An antibody Fv against the autolysin GW domain

The starting design is an antibody Fv that sits across strands and adjoining loops of a GW domain from Staphylococcus aureus bifunctional autolysin. All structures, and all verdicts on whether binding rises, falls or holds, are computed rather than measured.

Target sequence: TTQTVSKIAQVKPNNTGIRASVYEKTAKNGAKYADRTFYVTKERAHGNETYVLLNNTSHNIPLGWFNVKDLNVQNL

Starting design: VH: QVQLVQSGAEVKKPGASVKVSCKAFGYTFTDYRMHWVRQAPGQGLEWVGWINLNSGDTRYAQKFQGRVTMTRDTSISTAYMELSRLRSDDTAVYYCARNNRYKWNNIDSWGQGTMVTVSS VL: DIQMTQSPSSVSASVGDRVTIACQASQYVIIVVNWYQQRPGKAPQLLIYAASNLQSGVPSRFSGSGSGTDFTLTINSLQPEDFATYYCQQSHGYPWTFGGGTKLEIK

The two are predicted to dock like this:
């Protein structure tokens, strides 16, 4: 179940993936987002993992879904 | 325990170059980014730049662009900062500083500092 | 470049006092502000990261708060070892920049 949240995330320099949907089999390369900080607006469990929707802080436009294991996440 | 050990103090004349070394202990050297920060006597902290110890990529503050070169030798876990065309206002303590990119991009370990004095 | 403005530039206080140091960013930095302590003749040491997270080994009398452009470091019940210079620093954007520092002196 997708929940609306108000959090902040910073992308770790992992081999990070970005998804348009949590159901995507293969994530696109998310390495360019490493070290950058974004708002988190949605959170959803999928399988044994948790995904969050990151938004561009300048324009409040959704970027995509990231696995929380690749992020530092903190309440706003 | 994480430790960064820097080379000893240097005295240089204007126009010369200096190369400061920073040897890392207690962690996987290439997993972290290394920053260099300087502090003129009685003054605050000034960021010089960073080097990605895995790739060798660098970023320098604009003030130092063209005068600073950061390198590393991964076989001996050592980072280097070379500053050329020295002038008296480059007199400062130069610190190497480990960037923890896994905990919100902070500096969680600092070298002891290397005093570089530029005088005629 | 993002400028970090600290106030006050110095403060005189007694052991046991509560001290608050302010730091203002010239641009929105969300929460990506770190705080460092520098004792005389020593390298800086990390106290607080991402505005409010206490670094391992740092006493609980230190705390940080803020978001956006306005950040504070608070020291409750000052101890003799807390007389030092404190720096805020933003890691939101390059170049990384430090505040001008706040020197905490014995009254």
């Amino acid at each position: 179940t997708t929940q609306t949240v108000s959090k902040i995330a910073q992308v770790k320099p992992n081999n990070t993936g970005i998804r348009a949907s949590v159901y995507e089999k293969t994530a696109k390369n998310g390495a360019k987002y490493a070290d950058r900080t974004f708002y988190v607006t949605k959170e959803r469990a999928h399988g044994n993992e948790t995904y969050v929707l990151l938004n561009n802080t300048s324009h409040n436009i959704p970027l995509g879904w990231f696995n929380v294991k690749d992020l530092n996440v903190q309440n706003l | 325990q994480v430790q960064l050990v820097q080379s000893g103090a240097e005295v240089k004349k204007p126009g010369a170059s200096v190369k400061v070394s920073c040897k890392a202990f207690g962690y996987t050297f290439t997993d972290y980014r290394m920053h260099w920060v300087r502090q003129a006597p009685g003054q605050g902290l000034e960021w010089v730049g960073w080097i990605n110890l895995n790739s060798g990529d660098t970023r320098y503050a604009q003030k130092f662009q063209g005068r600073v070169t950061m390198t590393r030798d991964t076989s001996i876990s050592t980072a280097y900062m070379e500053l050329s065309r020295l002038r008296s206002d480059d007199t400062a303590v130069y610190y190497c500083a480990r960037n923890n990119r896994y905990k919100w991009n902070n500096i969680d370990s600092w070298g002891q500092g290397t005093m570089v004095t530029v005088s005629s | 470049d993002i400028q970090m403005t600290q106030s006050p530039s110095s403060v005189s206080a007694s052991v046991g006092d509560r001290v608050t140091i302010a730091c203002q960013a010239s641009q929105y930095v969300i929460i990506v502000v770190n705080w460092y302590q520098q004792r005389p003749g020593k390298a800086p040491q990390l106290l607080i990261y991402a505005a409010s997270n206490l670094q391992s080994g740092v006493p609980s009398r230190f705390s940080g708060s803020g978001s956006g452009t306005d950040f504070t470091l608070t020291i409750n019940s000052l101890q003799p070892e807390d007389f030092a210079t404190y720096y805020c620093q933003q890691s939101h954007g390059y170049p990384w920049t430090f505040g001008g520092g706040t020197k905490l002196e014995i009254k």

H: and L: mark the binder's heavy and light chains, each numbered sequentially; unprefixed residues belong to the target. In CDR-H3, H:W104 lies across strand residues I8 to Q10 and N72 to Q74, while H:N105 hydrogen-bonds to Q10 and D35. H:R33 and H:R101 form salt bridges with D35, and the light chain reaches I8, T37, Y39, T57 and Q74. Each round mutates the parent, the best design so far.

Round 1. Problem: Is complex formation favoured or disfavoured by H:R101A/H:N105T/L:A50L? Solution: Neither; predicted binding is about the same, and the parent stays. CDR-H3 gives up its salt bridge to D35 and hydrogen bonds to Q10 and D35, while the CDR-L2 leucine trades a backbone hydrogen bond to Q74 for glancing contacts. The binder adopts a different pose, so these losses may not be harmless in the original one.

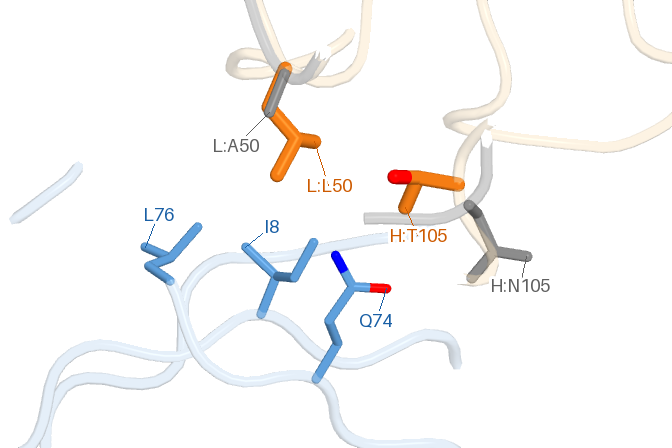
H:N105T/L:A50L near I8, Q74 and L76, with the old binder laid onto the new pose, old side chains gray, new ones orange and target residues blue. Dashes in these pictures mark polar contacts in a single prediction; a bond that most other predictions lack is treated as absent in the text.

Round 2. Problem: Is the H:N106T/H:I107F/L:I31Q variant worth pursuing? Solution: Yes, it is predicted to bind slightly better and becomes the parent. In CDR-L1, glutamine keeps isoleucine's contact with I8, adds L76, and hydrogen-bonds to Q74 instead of resting against it. An amide plausibly suits this partly polar patch, though the CDR-H3 mutations, which make no lasting target contact, could contribute indirectly.

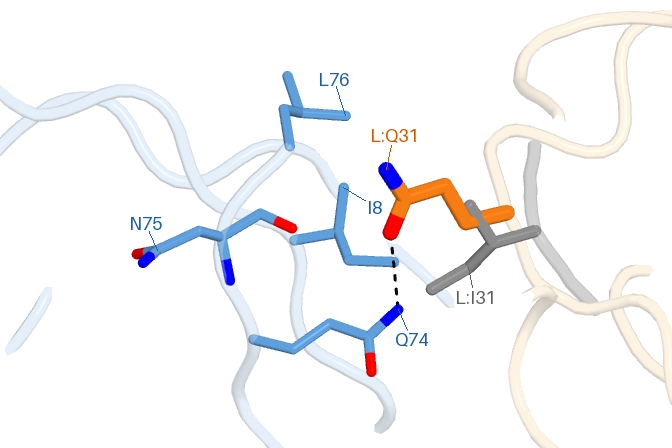
L:I31Q beside I8, Q74, N75 and L76.

Round 3. Problem: Gain, loss or no change from H:R101I? Solution: Probably a loss in predicted binding, so the parent stays. Isoleucine still meets P13 and adds a backbone hydrogen bond to N72, but cannot pair with the charge of D35. Its neighbours also give way: H:Y102 leaves P13, and H:N105 loses its hydrogen bonds to Q10.

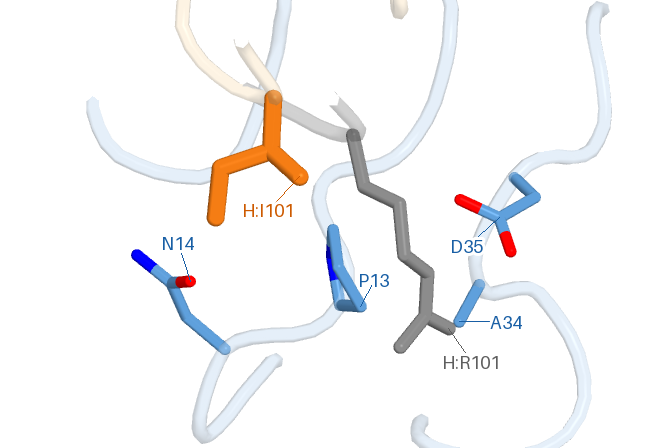
H:R101I with P13, N14, A34 and D35.

Round 4. Problem: Does H:R101Y/H:N105Q/L:V29I favour or disfavour the complex? Solution: The model disfavours it, and the parent is kept. Tyrosine lies along K12 to N14 and hydrogen-bonds to N14, but the salt bridge goes and H:Y102 loses K12 and P13. The longer H:Q105 retains the backbone hydrogen bond to Q10 but not the side-chain one. Light position 29 stays off the target. Tyrosine may largely be taking over its neighbour's surface.

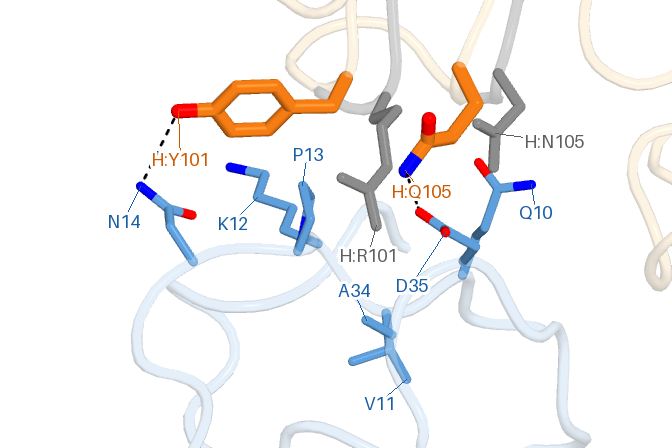
H:R101Y/H:N105Q with Q10 to N14, A34 and D35.

Round 5. Problem: Is H:R101Y/L:S91A/L:Y94F worth pursuing? Solution: Not for binding, which is predicted to be about unchanged; the parent stays. Tyrosine again meets K12 and P13 at the cost of the salt bridge. In CDR-L3, L:A91 gains a backbone hydrogen bond to Q10 as H:N105 loses its own, and L:W96 reaches D35, while position 94 remains disengaged. Gains and losses may cancel.

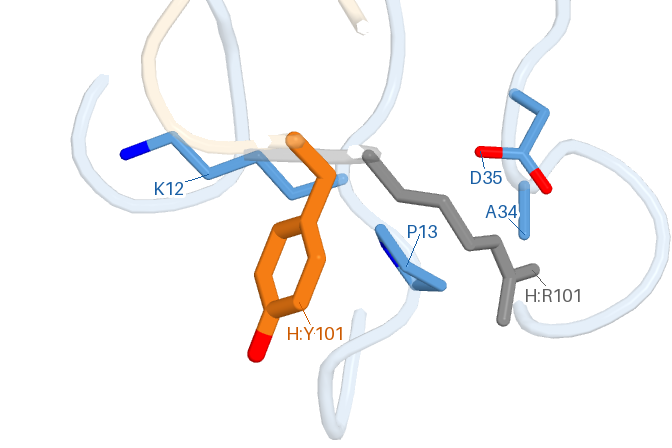
H:R101Y near K12, P13, A34 and D35.

Round 6. Problem: Gain, loss or no change from L:Y94H? Solution: A predicted gain, and the mutation is carried forward. Tyrosine at this CDR-L3 position has no stable target contact, whereas histidine just brushes D35. A smaller ring with hydrogen-bond donors may suit the carboxylate's surroundings, although so faint a contact hardly explains the result.

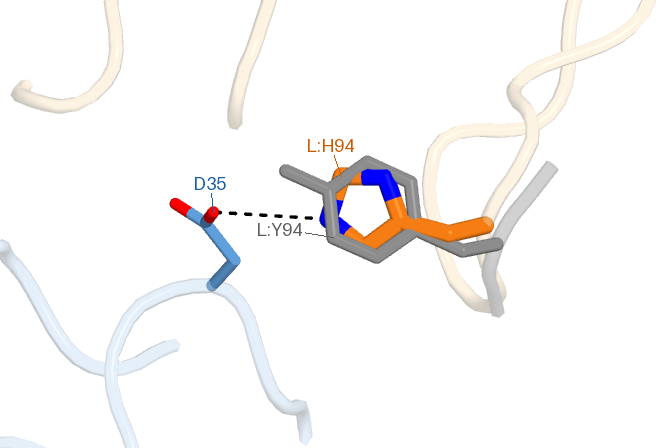
L:Y94H beside D35.

Round 7. Problem: Is complex formation favoured or disfavoured by H:K103R/H:T106Y/L:Q31I? Solution: Strongly disfavoured in the prediction, so the parent stands. In the parent, H:K103 only grazes N72, H:T106 has no steady partner, and L:Q31 makes a hydrogen bond to Q74 that isoleucine's side chain cannot. The variant has no reliable modelled placement, so contacts cannot apportion the blame.

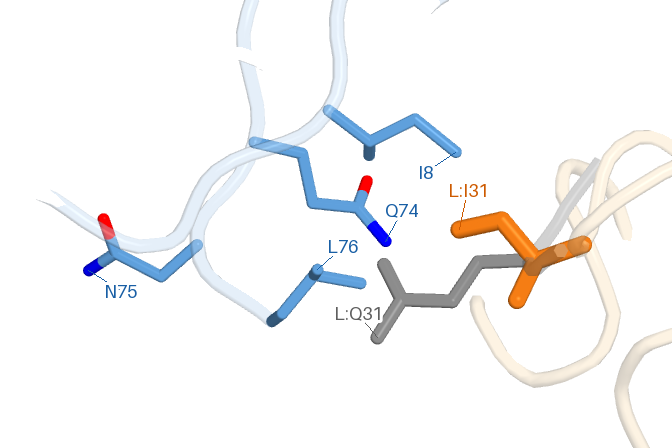
L:Q31I with I8, Q74, N75 and L76.

Round 8. Problem: Does H:R101N/H:W104N/L:N53H merit pursuit? Solution: No, it is predicted to bind far worse and is dropped. It removes a charge paired with D35, the indole spanning the strands, and the CDR-L2 asparagine that hydrogen-bonds to Q74. Losing the broad indole surface could be costly, but the resulting pose is uncertain and no mutation is isolated.

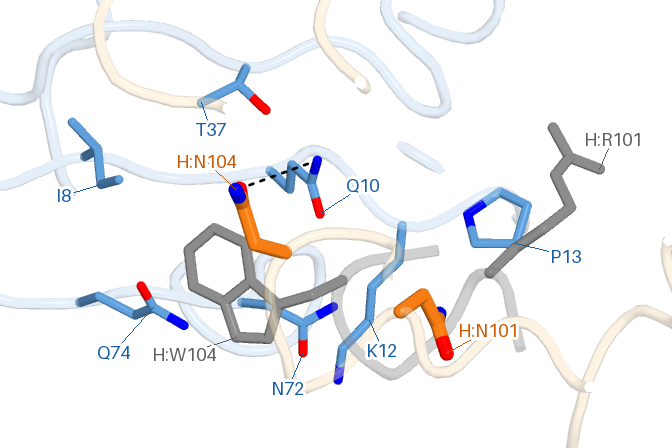
H:W104N/H:R101N near I8, Q10, P13, N72 and Q74.

Round 9. Problem: Gain, loss or no change from H:W104M/H:N105S/L:I30V? Solution: A large predicted loss; the parent stays. Methionine is hydrophobic but lacks tryptophan's flat face, serine may be too short to link Q10 and D35, and valine offers less surface where L:I30 meets I8, T37 and Y39. Without a trustworthy pose, these remain chemical inferences.

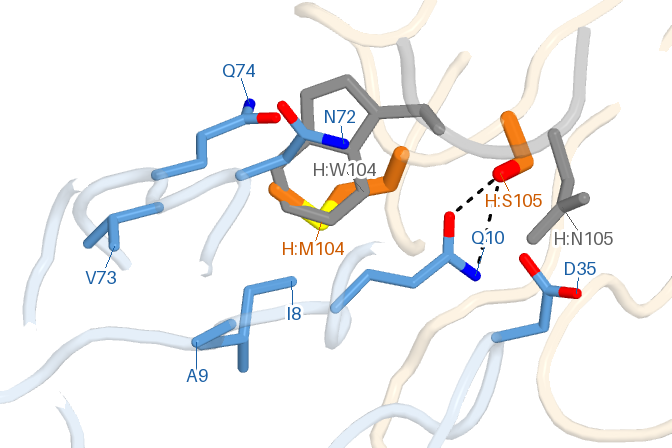
H:W104M/H:N105S with I8 to Q10, D35 and N72 to Q74.

Round 10. Problem: Does H:R101Y/H:N105H/L:Q31I favour or disfavour binding? Solution: Computed binding is strongly disfavoured, and the parent is retained. The side chains replaced supply a salt bridge to D35 and hydrogen bonds to Q10, D35 and Q74. Disturbing these together may be too much, but the model cannot place the variant well enough to show what survives.

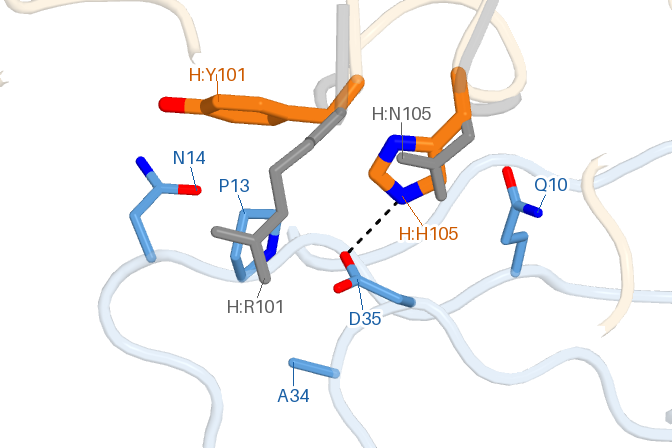
H:R101Y/H:N105H near Q10, P13, N14 and D35.

Round 11. Problem: Is the H:L53P/L:Y28F/L:I30S variant worth pursuing? Solution: Yes, it is expected to bind better and becomes the parent. In CDR-L1, tyrosine only skims Y39, whereas phenylalanine settles against Y39 and T57. Serine keeps I8 but relinquishes T37 and Y39, and L:H92 picks up T37; the smaller residue may make room for its neighbours. H:Y102 loses its backbone hydrogen bond to N72. Heavy position 53, in CDR-H2, stays out of the interface, and its contribution is unknown.

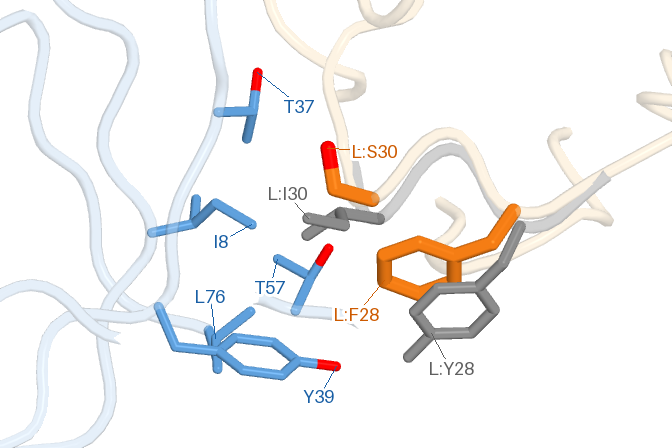
L:I30S/L:Y28F with I8, T37, Y39 and T57.

Round 12. Problem: Gain, loss or no change from L:A50S? Solution: Essentially no predicted change, so alanine stays. Serine keeps the backbone hydrogen bond to Q74 and adds a side-chain one, and H:Y102 regains its bond to N72, but L:Q31 loses I8. A new hydrogen bond may bring little when it merely replaces one to water.

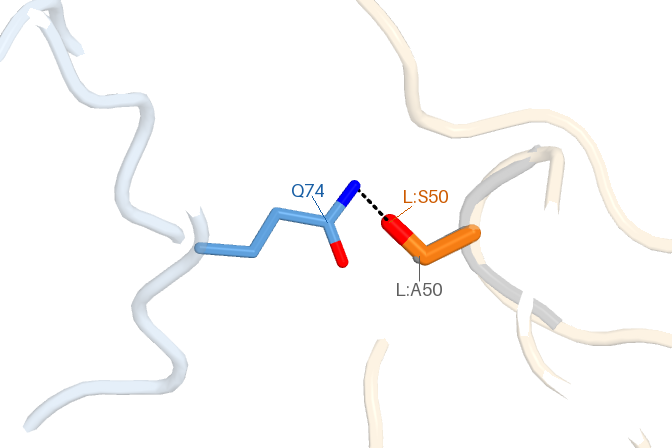
L:A50S beside Q74.

Round 13. Problem: Is complex formation favoured or disfavoured by H:W104S? Solution: Heavily disfavoured in the model; the parent stays. Tryptophan covers I8 to Q10 and N72 to Q74, and with serine no dependable pose emerges. This lone mutation suggests that the large ring anchors the binder across the strands, which a small polar side chain cannot do.

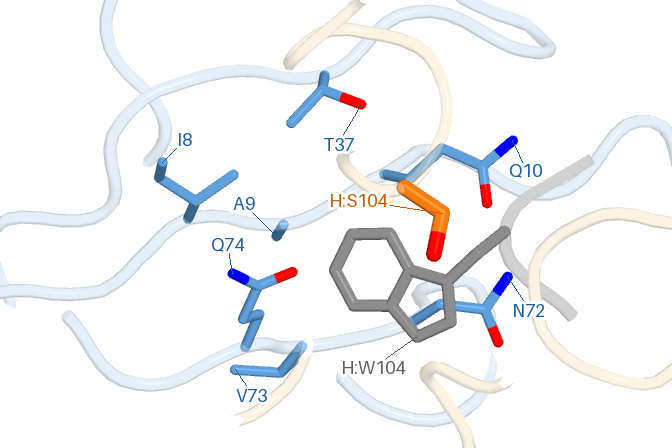
H:W104S with I8 to Q10, T37 and N72 to Q74.

Round 14. Problem: Is H:R33Y/H:N105H/L:Q31I worth taking further? Solution: No, predicted binding is far worse, and it is set aside. The CDR-H1 tyrosine forfeits the salt bridge to D35 and finds no steady replacement. Histidine hydrogen-bonds to D35 but no longer to Q10, and isoleucine touches Q74 without bonding. H:W104 also loses I8 and A9, so the damage seems to spread beyond the mutated sites.

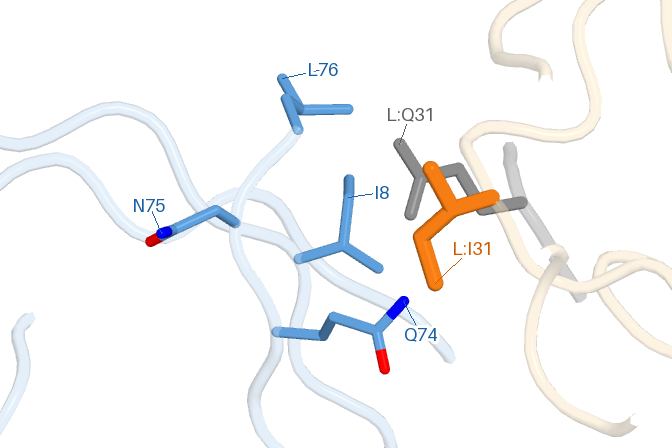
L:Q31I near I8, Q74, N75 and L76.

Round 15. Problem: Gain, loss or no change from L:Q31I alone? Solution: A predicted loss, so glutamine stays. Isoleucine keeps I8 but loses L76 and the hydrogen bond to Q74, while L:F28 and L:S30 lose their target packing. Glutamine appears to help seat CDR-L1, which supports a role for it in round 2.

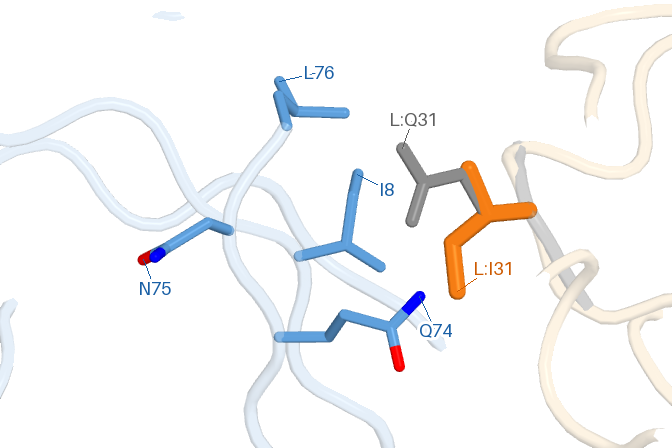
L:Q31I alongside I8 and Q74 to L76.

Round 16. Problem: Is the complex favoured or disfavoured by H:R101Y/L:F28S/L:S30I? Solution: Disfavoured in the prediction; the parent stands. Tyrosine again exchanges the salt bridge for the K12 to N14 loop, which H:Y102 vacates. L:S28 only grazes Y39, and although L:I30 takes over Y39 and T57 and meets T37, L:H92 loses T37. The new contacts seem mostly to replace existing ones.

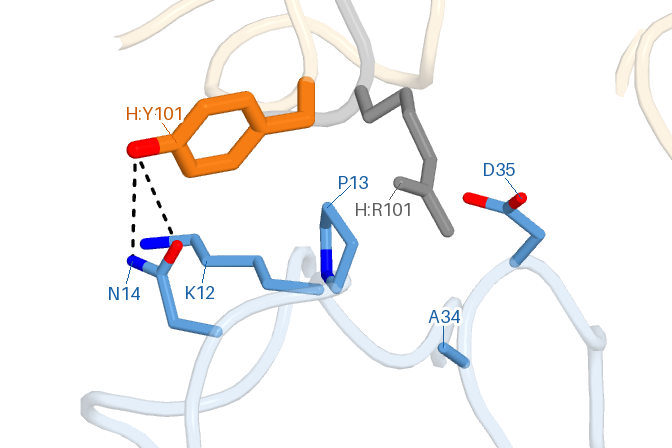
H:R101Y with K12 to N14, A34 and D35.

Round 17. Problem: Is H:N105H alone worth pursuing? Solution: No, it is predicted to bind far worse, and asparagine stays. Histidine keeps a hydrogen bond to D35 but loses Q10. H:R33 also loses its salt bridge, H:Y102 leaves K12 and H:W104 leaves I8, suggesting that the bulkier ring unsettles a closely fitted site.

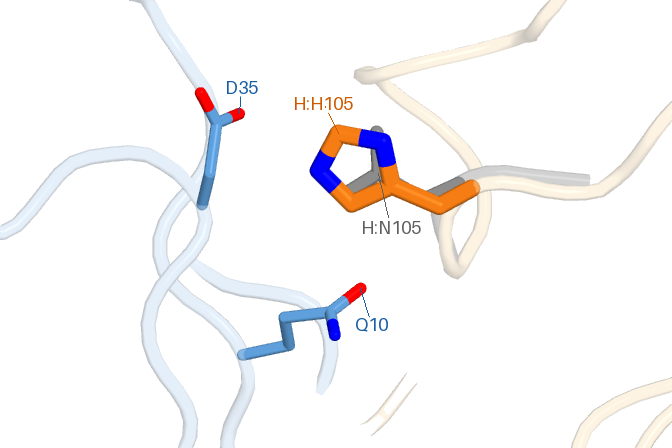
H:N105H beside Q10 and D35.

The best design overall is the round 11 variant, with a confidently modelled interface and far better predicted binding than the start. It carries H:L53P/H:N106T/H:I107F/L:Y28F/L:I30S/L:I31Q/L:Y94H.

Final design: VH: QVQLVQSGAEVKKPGASVKVSCKAFGYTFTDYRMHWVRQAPGQGLEWVGWINPNSGDTRYAQKFQGRVTMTRDTSISTAYMELSRLRSDDTAVYYCARNNRYKWNTFDSWGQGTMVTVSS VL: DIQMTQSPSSVSASVGDRVTIACQASQFVSQVVNWYQQRPGKAPQLLIYAASNLQSGVPSRFSGSGSGTDFTLTINSLQPEDFATYYCQQSHGHPWTFGGGTKLEIK

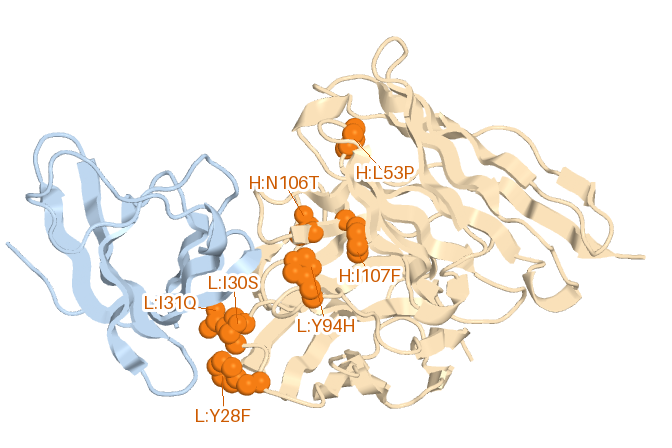
The whole final complex, with the target pale blue, the binder pale orange and side chains that differ from the start as orange spheres.

What does this target want from a binder? The predictions favour a broad aromatic ring across its strands, supplied by H:W104, beside a compact amide, H:N105, linking Q10 and D35. Around D35 they favour positive charges and hydrogen-bond donors: H:R33, H:R101 and L:H94, which hydrogen-bonds to it in the final model. H:Y102 covers K12 and P13. On the light-chain side, they favour the amide of L:Q31 at Q74, supported by L:A50 and L:N53. Aromatic L:F28 against Y39 and T57 fares well with small L:S30, though neither is tested alone.

The predictions argue against shrinking H:W104, putting histidine at H:N105 or returning L:Q31 to isoleucine. Variants replacing H:R101 at best break even, and only alongside other mutations. Added contacts are not expected to help when they merely displace those a neighbour already makes.